A protein surface that combines an exposed strand with arginine-bearing loops sets a binder a mixed chemical problem. Backbone groups need hydrogen-bond partners, nonpolar side chains need cover, and charges must be paired or left in water. Such a site, on a nucleotidyltransferase domain-containing protein from Bacillota, was the target of a 64-residue minibinder. All structures and shifts in binding described here were computed, not measured.

Target sequence: MRIVQLKGLAIVVHAEGRLNREMLLDQVKDIVVQAAQDYPVSVYLFGSWARNEEKRSSDIDIAIDSEEEGISPSLLNTLRDAVEESLIPYRVDIVDLVKADPAIRQKVQKEGILWRDYKSV

Starting binder: SNLIKEAFKTYRQNLHELVKKESGTYPFYFETDDGQRFELQVGIEVDEPEDLINLKYLTITRLN

Structure prediction before any mutation:
């Protein structure tokens, strides 16, 4: 990403290169996993993007699993700030798996793609 | 800068509209705490094979 300031008129931010589906999801993964790296949580992609059924208007659905206590306010703020400072042209919907409805937990169990396993060796 | 952060916030707040658009440049507006007003022009390209939106540029222009 390159910033060009025009003399007293405008600031221009240029995006670098084109993103295909794989590169886009890799960017989202890097942002979310890096933001969560100091927290004891697992991270999953789920929903239409995990099923390869996304439409252009589909949110990118991310589940955070902290096991028993739910996502801390600190982690939630860190994740939201990281996404907000990105230029990803999709909404990223962050779901607290501990507090989610059973239907959402079942969906993640059935179709979730593991992006980070906190307890993996 | 703070100005770029406010522009990114405006961009993200309007993503639900942008995902419905064809390739082109679309205007949005925001105001900083000191009362300065800005136009944010968002340039997007829709990748036809994958039906993906790529951000091309953001242009921030002061109005007052």

The binder's first helix lay against the target's Val83 to Arg91 segment, while its third strand paired with target Ile11, Val13 and Ala15. Each variant was made from, and compared with, the best design up to that point, called the parent.

The variant with p.Asp51Gly and p.Arg62Glu, both in the third strand, ranked worse. Binder Asp51 had formed a salt bridge with target Arg56, whereas Arg62 only grazed target Leu9. Losing the bridge was a plausible cause, but the variant could not be placed reliably, and neither change was tested alone.

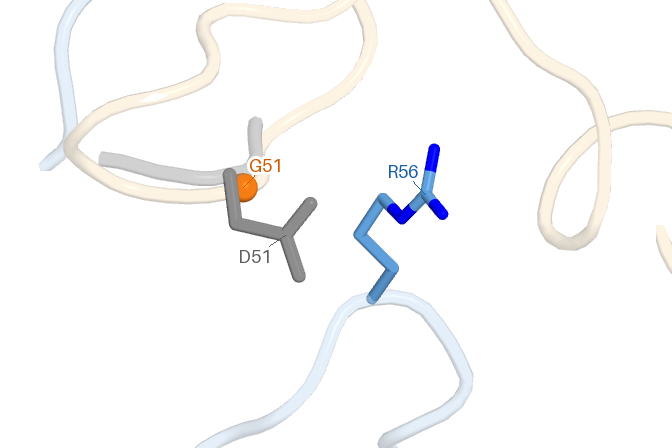
The p.Asp51Gly change beside target Arg56, with the old side chain gray, the new one orange and the target blue. In every panel, a dashed line is a polar contact in that particular model; the text goes by what most predictions agree on, which may be fewer bonds.

On its own, p.Tyr11Ala in the helix was predicted to diminish binding. The tyrosine had rested on target Leu87 and hydrogen-bonded to its backbone. Alanine offered neither a ring nor a hydroxyl, which probably explained why no dependable complex emerged.

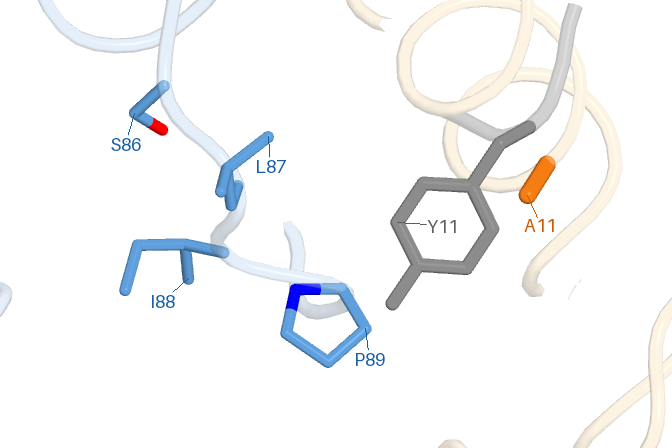
The p.Tyr11Ala change with target Ser86, Leu87, Ile88 and Pro89.

Combining p.Ile4Val in the helix with p.Leu55Phe in the third strand left the ranking about the same. Binder residue 4 moved from target Ile3 to Val13 and Leu87, and residue 55 from target Leu87 to Met1 and Ala15. Binder Lys5 gained a salt bridge to target Glu85 while Tyr11 lost its hold on target Leu87, so gains and losses apparently cancelled.

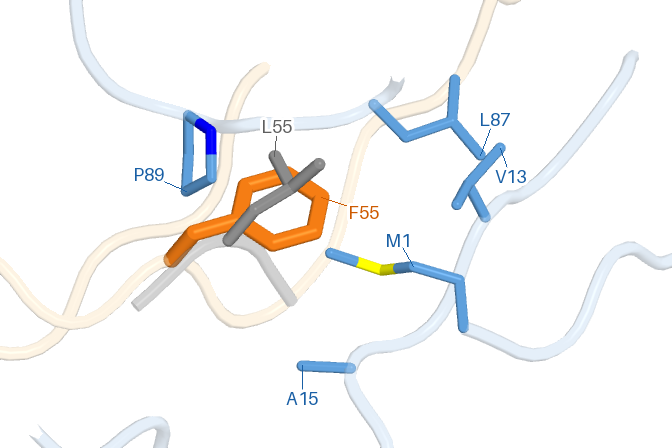
The p.Leu55Phe change among target Met1, Val13, Ala15 and Leu87.

The loop changes p.Lys21Ile and p.Glu22Arg made little difference to predicted binding. Backbone hydrogen bonds from binder residues 19 and 21 to target Arg56 disappeared, and the new arginine found no lasting partner. Those bonds therefore seemed dispensable in this parent.

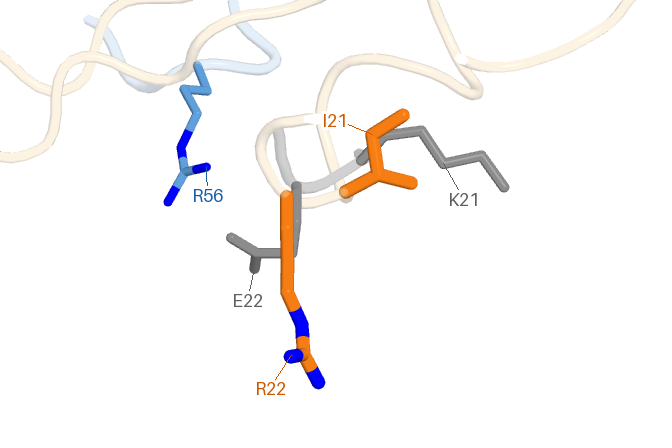
The p.Lys21Ile and p.Glu22Arg changes near target Arg56.

A variant carrying p.Phe8Leu in the helix and p.Ile53Met in the third strand ranked level with the parent. Leu8 still touched target Glu85 but no longer Met1 or Leu87. Met53 stayed on target Pro89, giving up contact with Arg56 and a backbone hydrogen bond to Tyr90. The contacts did not explain why these losses were tolerated.

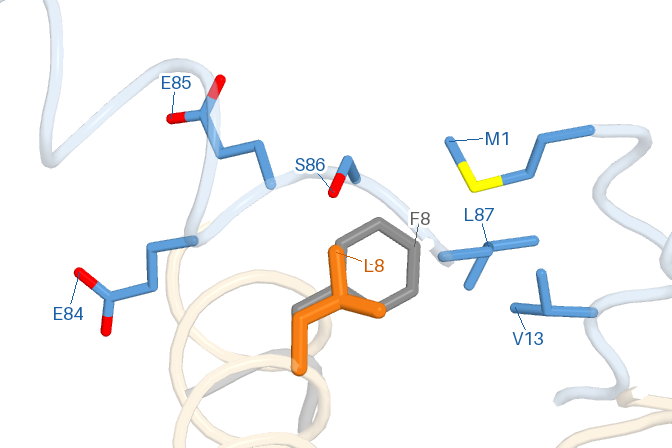
The p.Phe8Leu change with target Met1, Glu85 and Leu87.

Together, p.Arg12Trp and p.Leu52Met ranked worse. From the binder's helix, Arg12 had donated hydrogen bonds to the backbone of target Val83, Ser86 and Ile88, while Leu52 in the strand lay against target Asn20, Arg21 and Trp49. The variant's placement was uncertain. Tryptophan probably could not replace arginine's spread of donors, although the methionine may have contributed.

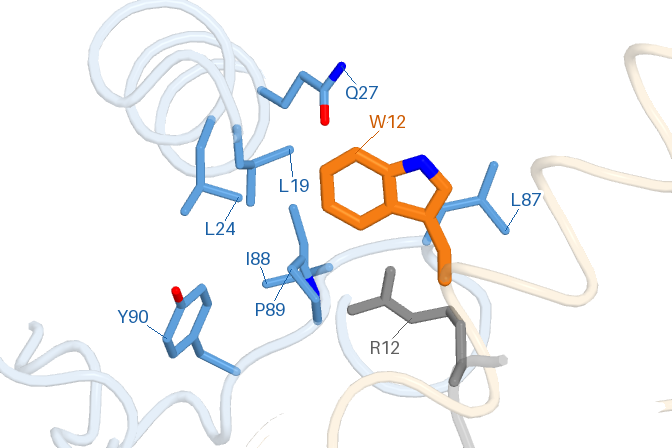
The p.Arg12Trp change with target Leu19, Leu24, Gln27 and Leu87 to Tyr90.

The third-strand change p.Asn54Gln was predicted to boost binding and was carried forward. Asparagine had leaned on target Arg18 while hydrogen-bonding to the backbone of target Leu19. Glutamine kept that bond and settled against Leu19 itself. Its extra methylene may have let the amide reach this loop more comfortably.

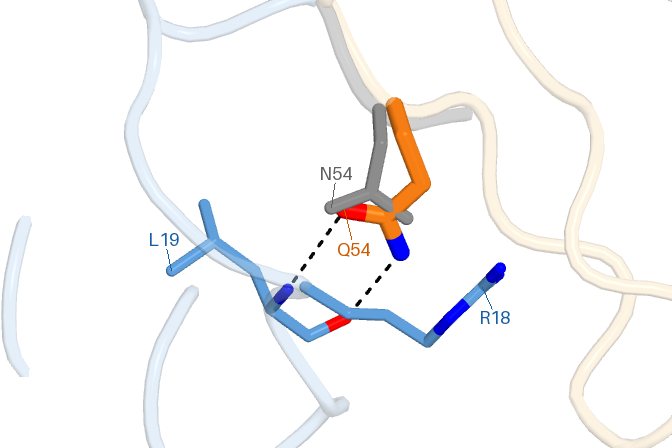
The p.Asn54Gln change beside target Arg18 and Leu19.

With p.Gln54Asn and the nearby p.Tyr57Ser, the design ranked worse. This time asparagine retained both kinds of contact with target Leu19, and residue 57 only brushed target Val13 and His14 before and after. The binder's helix lost packing against target Val83, Glu85 and Tyr90. The result agreed with a preference for glutamine, though local contacts did not account for it.

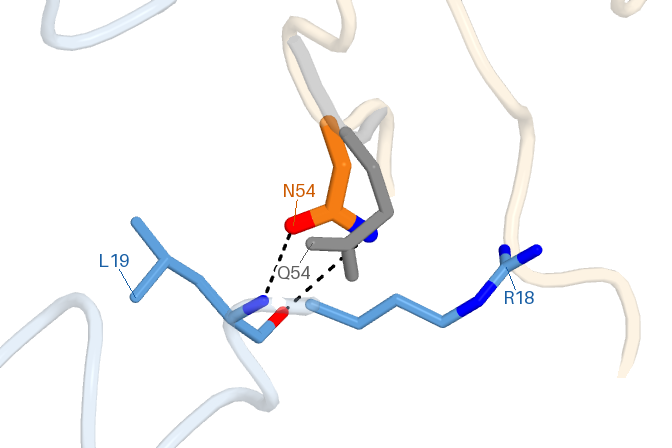
The p.Gln54Asn change beside target Arg18 and Leu19.

The helix changes p.Leu3Glu and p.Phe8Ile ranked better, and both entered the parent. Residue 3 remained at the fringe of target Ile11, and Ile8 covered target Glu85 and Leu87 as phenylalanine had. Binder Leu15 gained contact with target Arg91, suggesting a small adjustment of the helix that could not be assigned to either change.

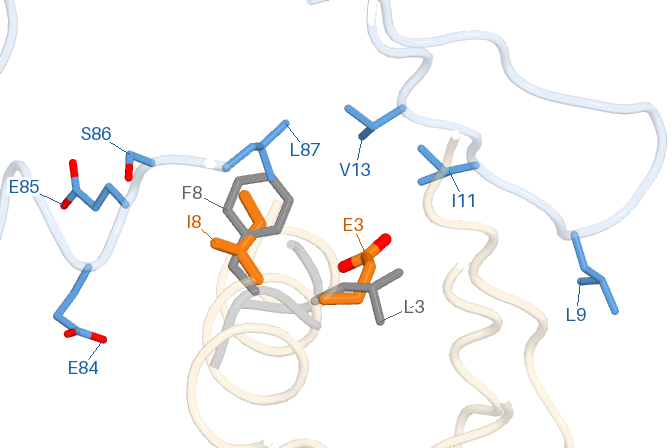
The p.Phe8Ile and p.Leu3Glu changes with target Ile11, Glu85 and Leu87.

Predicted binding was essentially unaltered by p.Leu58Met in the third strand. Methionine kept the backbone pairing with target Val13, extended it to Val12 and lay against both. However, binder Ile60 lost its pairing with target Ile11, and binder Glu45 its salt bridge with target Arg18, perhaps offsetting the gain. Leucine stayed.

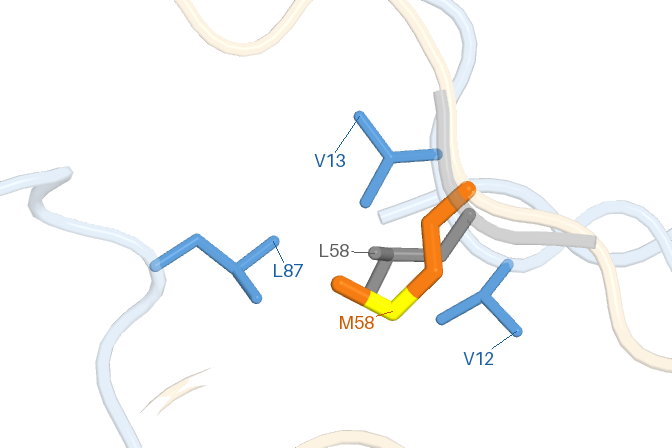
The p.Leu58Met change with target Val12, Val13 and Leu87.

Introducing p.Val19Trp in the helix and p.Ile53Trp in the third strand was predicted to diminish binding greatly. Trp19 kept valine's contacts with target Arg56 and Ser57 and also reached Pro89, Tyr90 and Arg91. Yet residue 53 lost its backbone hydrogen bond to target Tyr90, and binder Arg12 its bond to target Ser86. Two bulky indoles against the same loops may have displaced their neighbours.

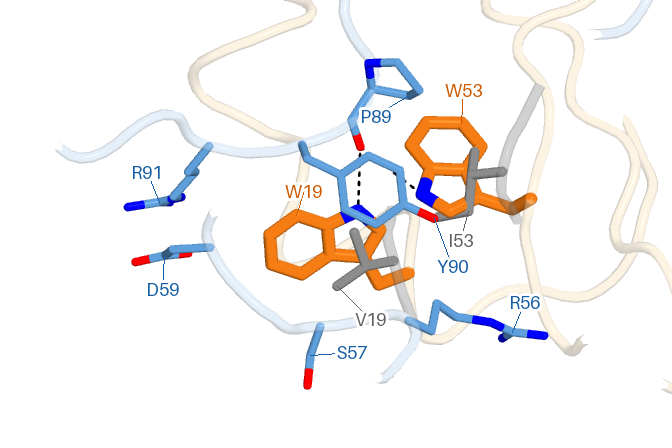
The p.Val19Trp and p.Ile53Trp changes among target Arg56, Ser57 and Pro89 to Arg91.

The pair p.Leu15Tyr and p.Leu58Met ranked far worse. In the helix, Leu15 had nestled against target Pro89, Tyr90 and Arg91, and the variant had no trustworthy binding geometry. Since the methionine alone had been neutral, the likelier cause was tyrosine, whose rigid ring may not have fitted against this loop.

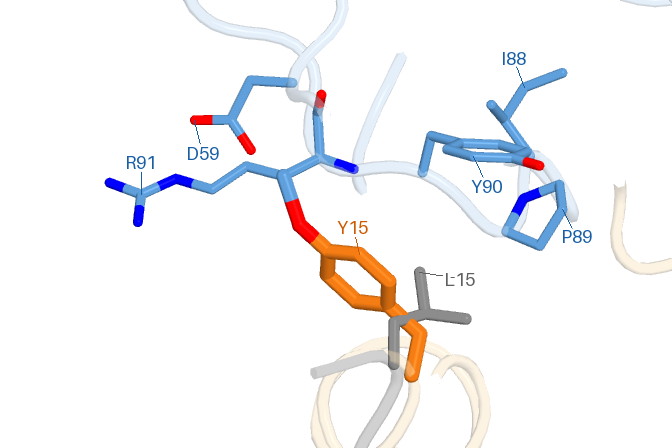
The p.Leu15Tyr change with target Asp59 and Ile88 to Arg91.

When p.Tyr11Arg was joined with p.Asp51Ile, predicted binding diminished sharply. The changes removed the ring that covered target Leu87 and the carboxylate that paired with target Arg56, and no convincing arrangement was found. Both positions had figured in earlier setbacks, so either loss could have mattered.

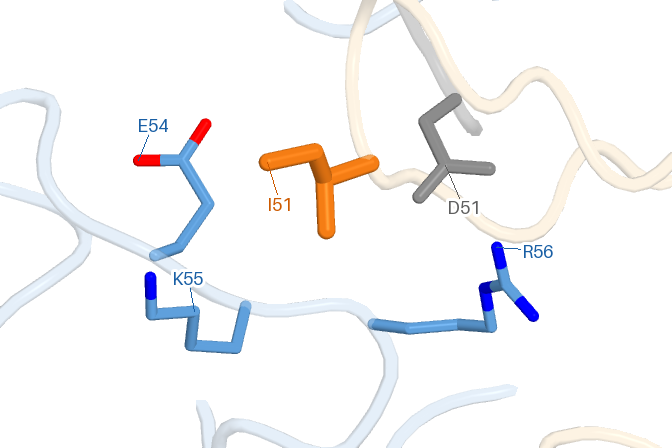
The p.Asp51Ile change near target Glu54, Lys55 and Arg56.

A variant with p.Ile8Ala in the helix and p.Asp47Gly in the second strand ranked much worse. Unlike isoleucine, alanine missed target Glu85 and scarcely reached Leu87. Glycine abolished a salt bridge to target Arg18, and the bridge from binder Glu45 went too. Lost nonpolar cover, lost charge pairing and a more flexible strand were all possible causes.

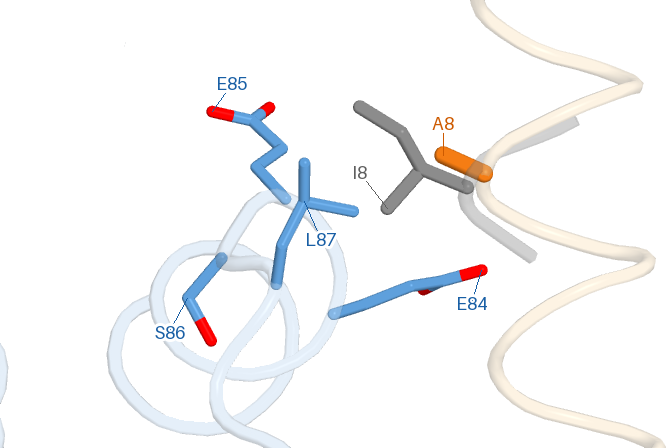
The p.Ile8Ala change facing target Glu84 to Leu87.

The combination of p.Leu15Lys in the helix and p.Pro49Glu in a loop was predicted to boost binding greatly, and became the parent. Where leucine had only packed against the target, lysine hydrogen-bonded to the backbone of target Val83, Glu84, Ser86 and Ile88 while lying along Ile88 and Pro89. The binder shifted, bringing its Arg12 to the backbone of target Glu85 and its Ile8 onto target Val12.

Lysine's ammonium group probably capped the carbonyls exposed where the target helix ended, a site previously served by binder Arg12. Its slender, flexible chain could plausibly reach where tyrosine could not. Residue 49 had no stable target contact in either form, but an indirect contribution was not excluded.

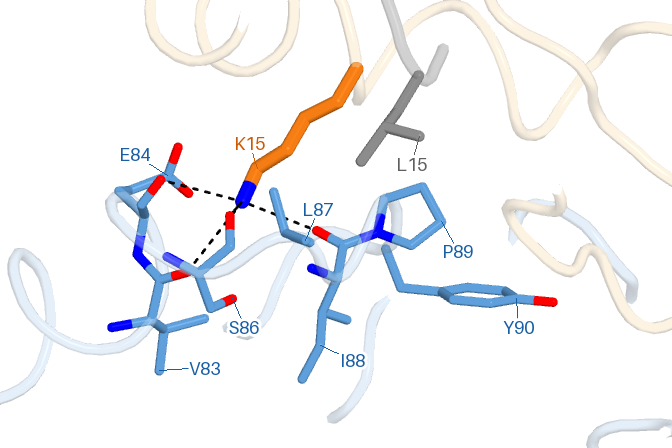
The p.Leu15Lys change with target Val83, Glu84, Ser86, Ile88 and Pro89.

The ranking hardly moved with p.Arg62Trp in the third strand, and arginine was retained. Tryptophan exchanged contact with target Lys7 for a backbone hydrogen bond to Gly8, while binder Ile4 and Ile8 picked up target Met1. This peripheral position seemed to tolerate either side chain.

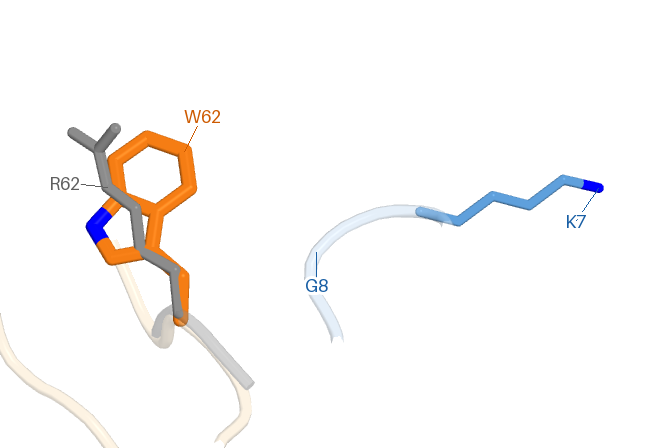
The p.Arg62Trp change beside target Lys7 and Gly8.

The best design overall carried p.Leu3Glu, p.Phe8Ile, p.Leu15Lys, p.Pro49Glu and p.Asn54Gln. It ranked far better than the start, and its interface was predicted with confidence.

Final binder: SNEIKEAIKTYRQNKHELVKKESGTYPFYFETDDGQRFELQVGIEVDEEEDLIQLKYLTITRLN

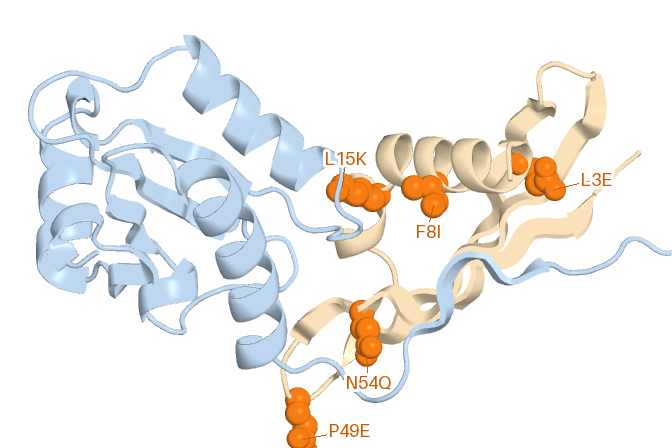
The whole final complex, with the target pale blue, the binder pale orange and side chains differing from the start as orange spheres.

Taken together, the predictions favored a binder helix that supplied hydrogen-bond donors to the target backbone from Val83 to Ile88: tyrosine at 11, arginine at 12 and lysine at 15. Medium-sized nonpolar side chains at binder positions 8, 19 and 53 provided packing. Along the third strand, they favored glutamine at 54 against target Leu19, with backbone pairing through 56, 58 and 60. Acidic binder residues met the target's arginines, Asp47 at Arg18, and Glu22 and Asp51 at Arg56.

The predictions argued against trimming binder Tyr11 to alanine. On the less certain evidence of paired changes, they also disfavored alanine at 8, removing the acids at 47 and 51, and large aromatic rings at 12, at 15, or at 19 and 53 together.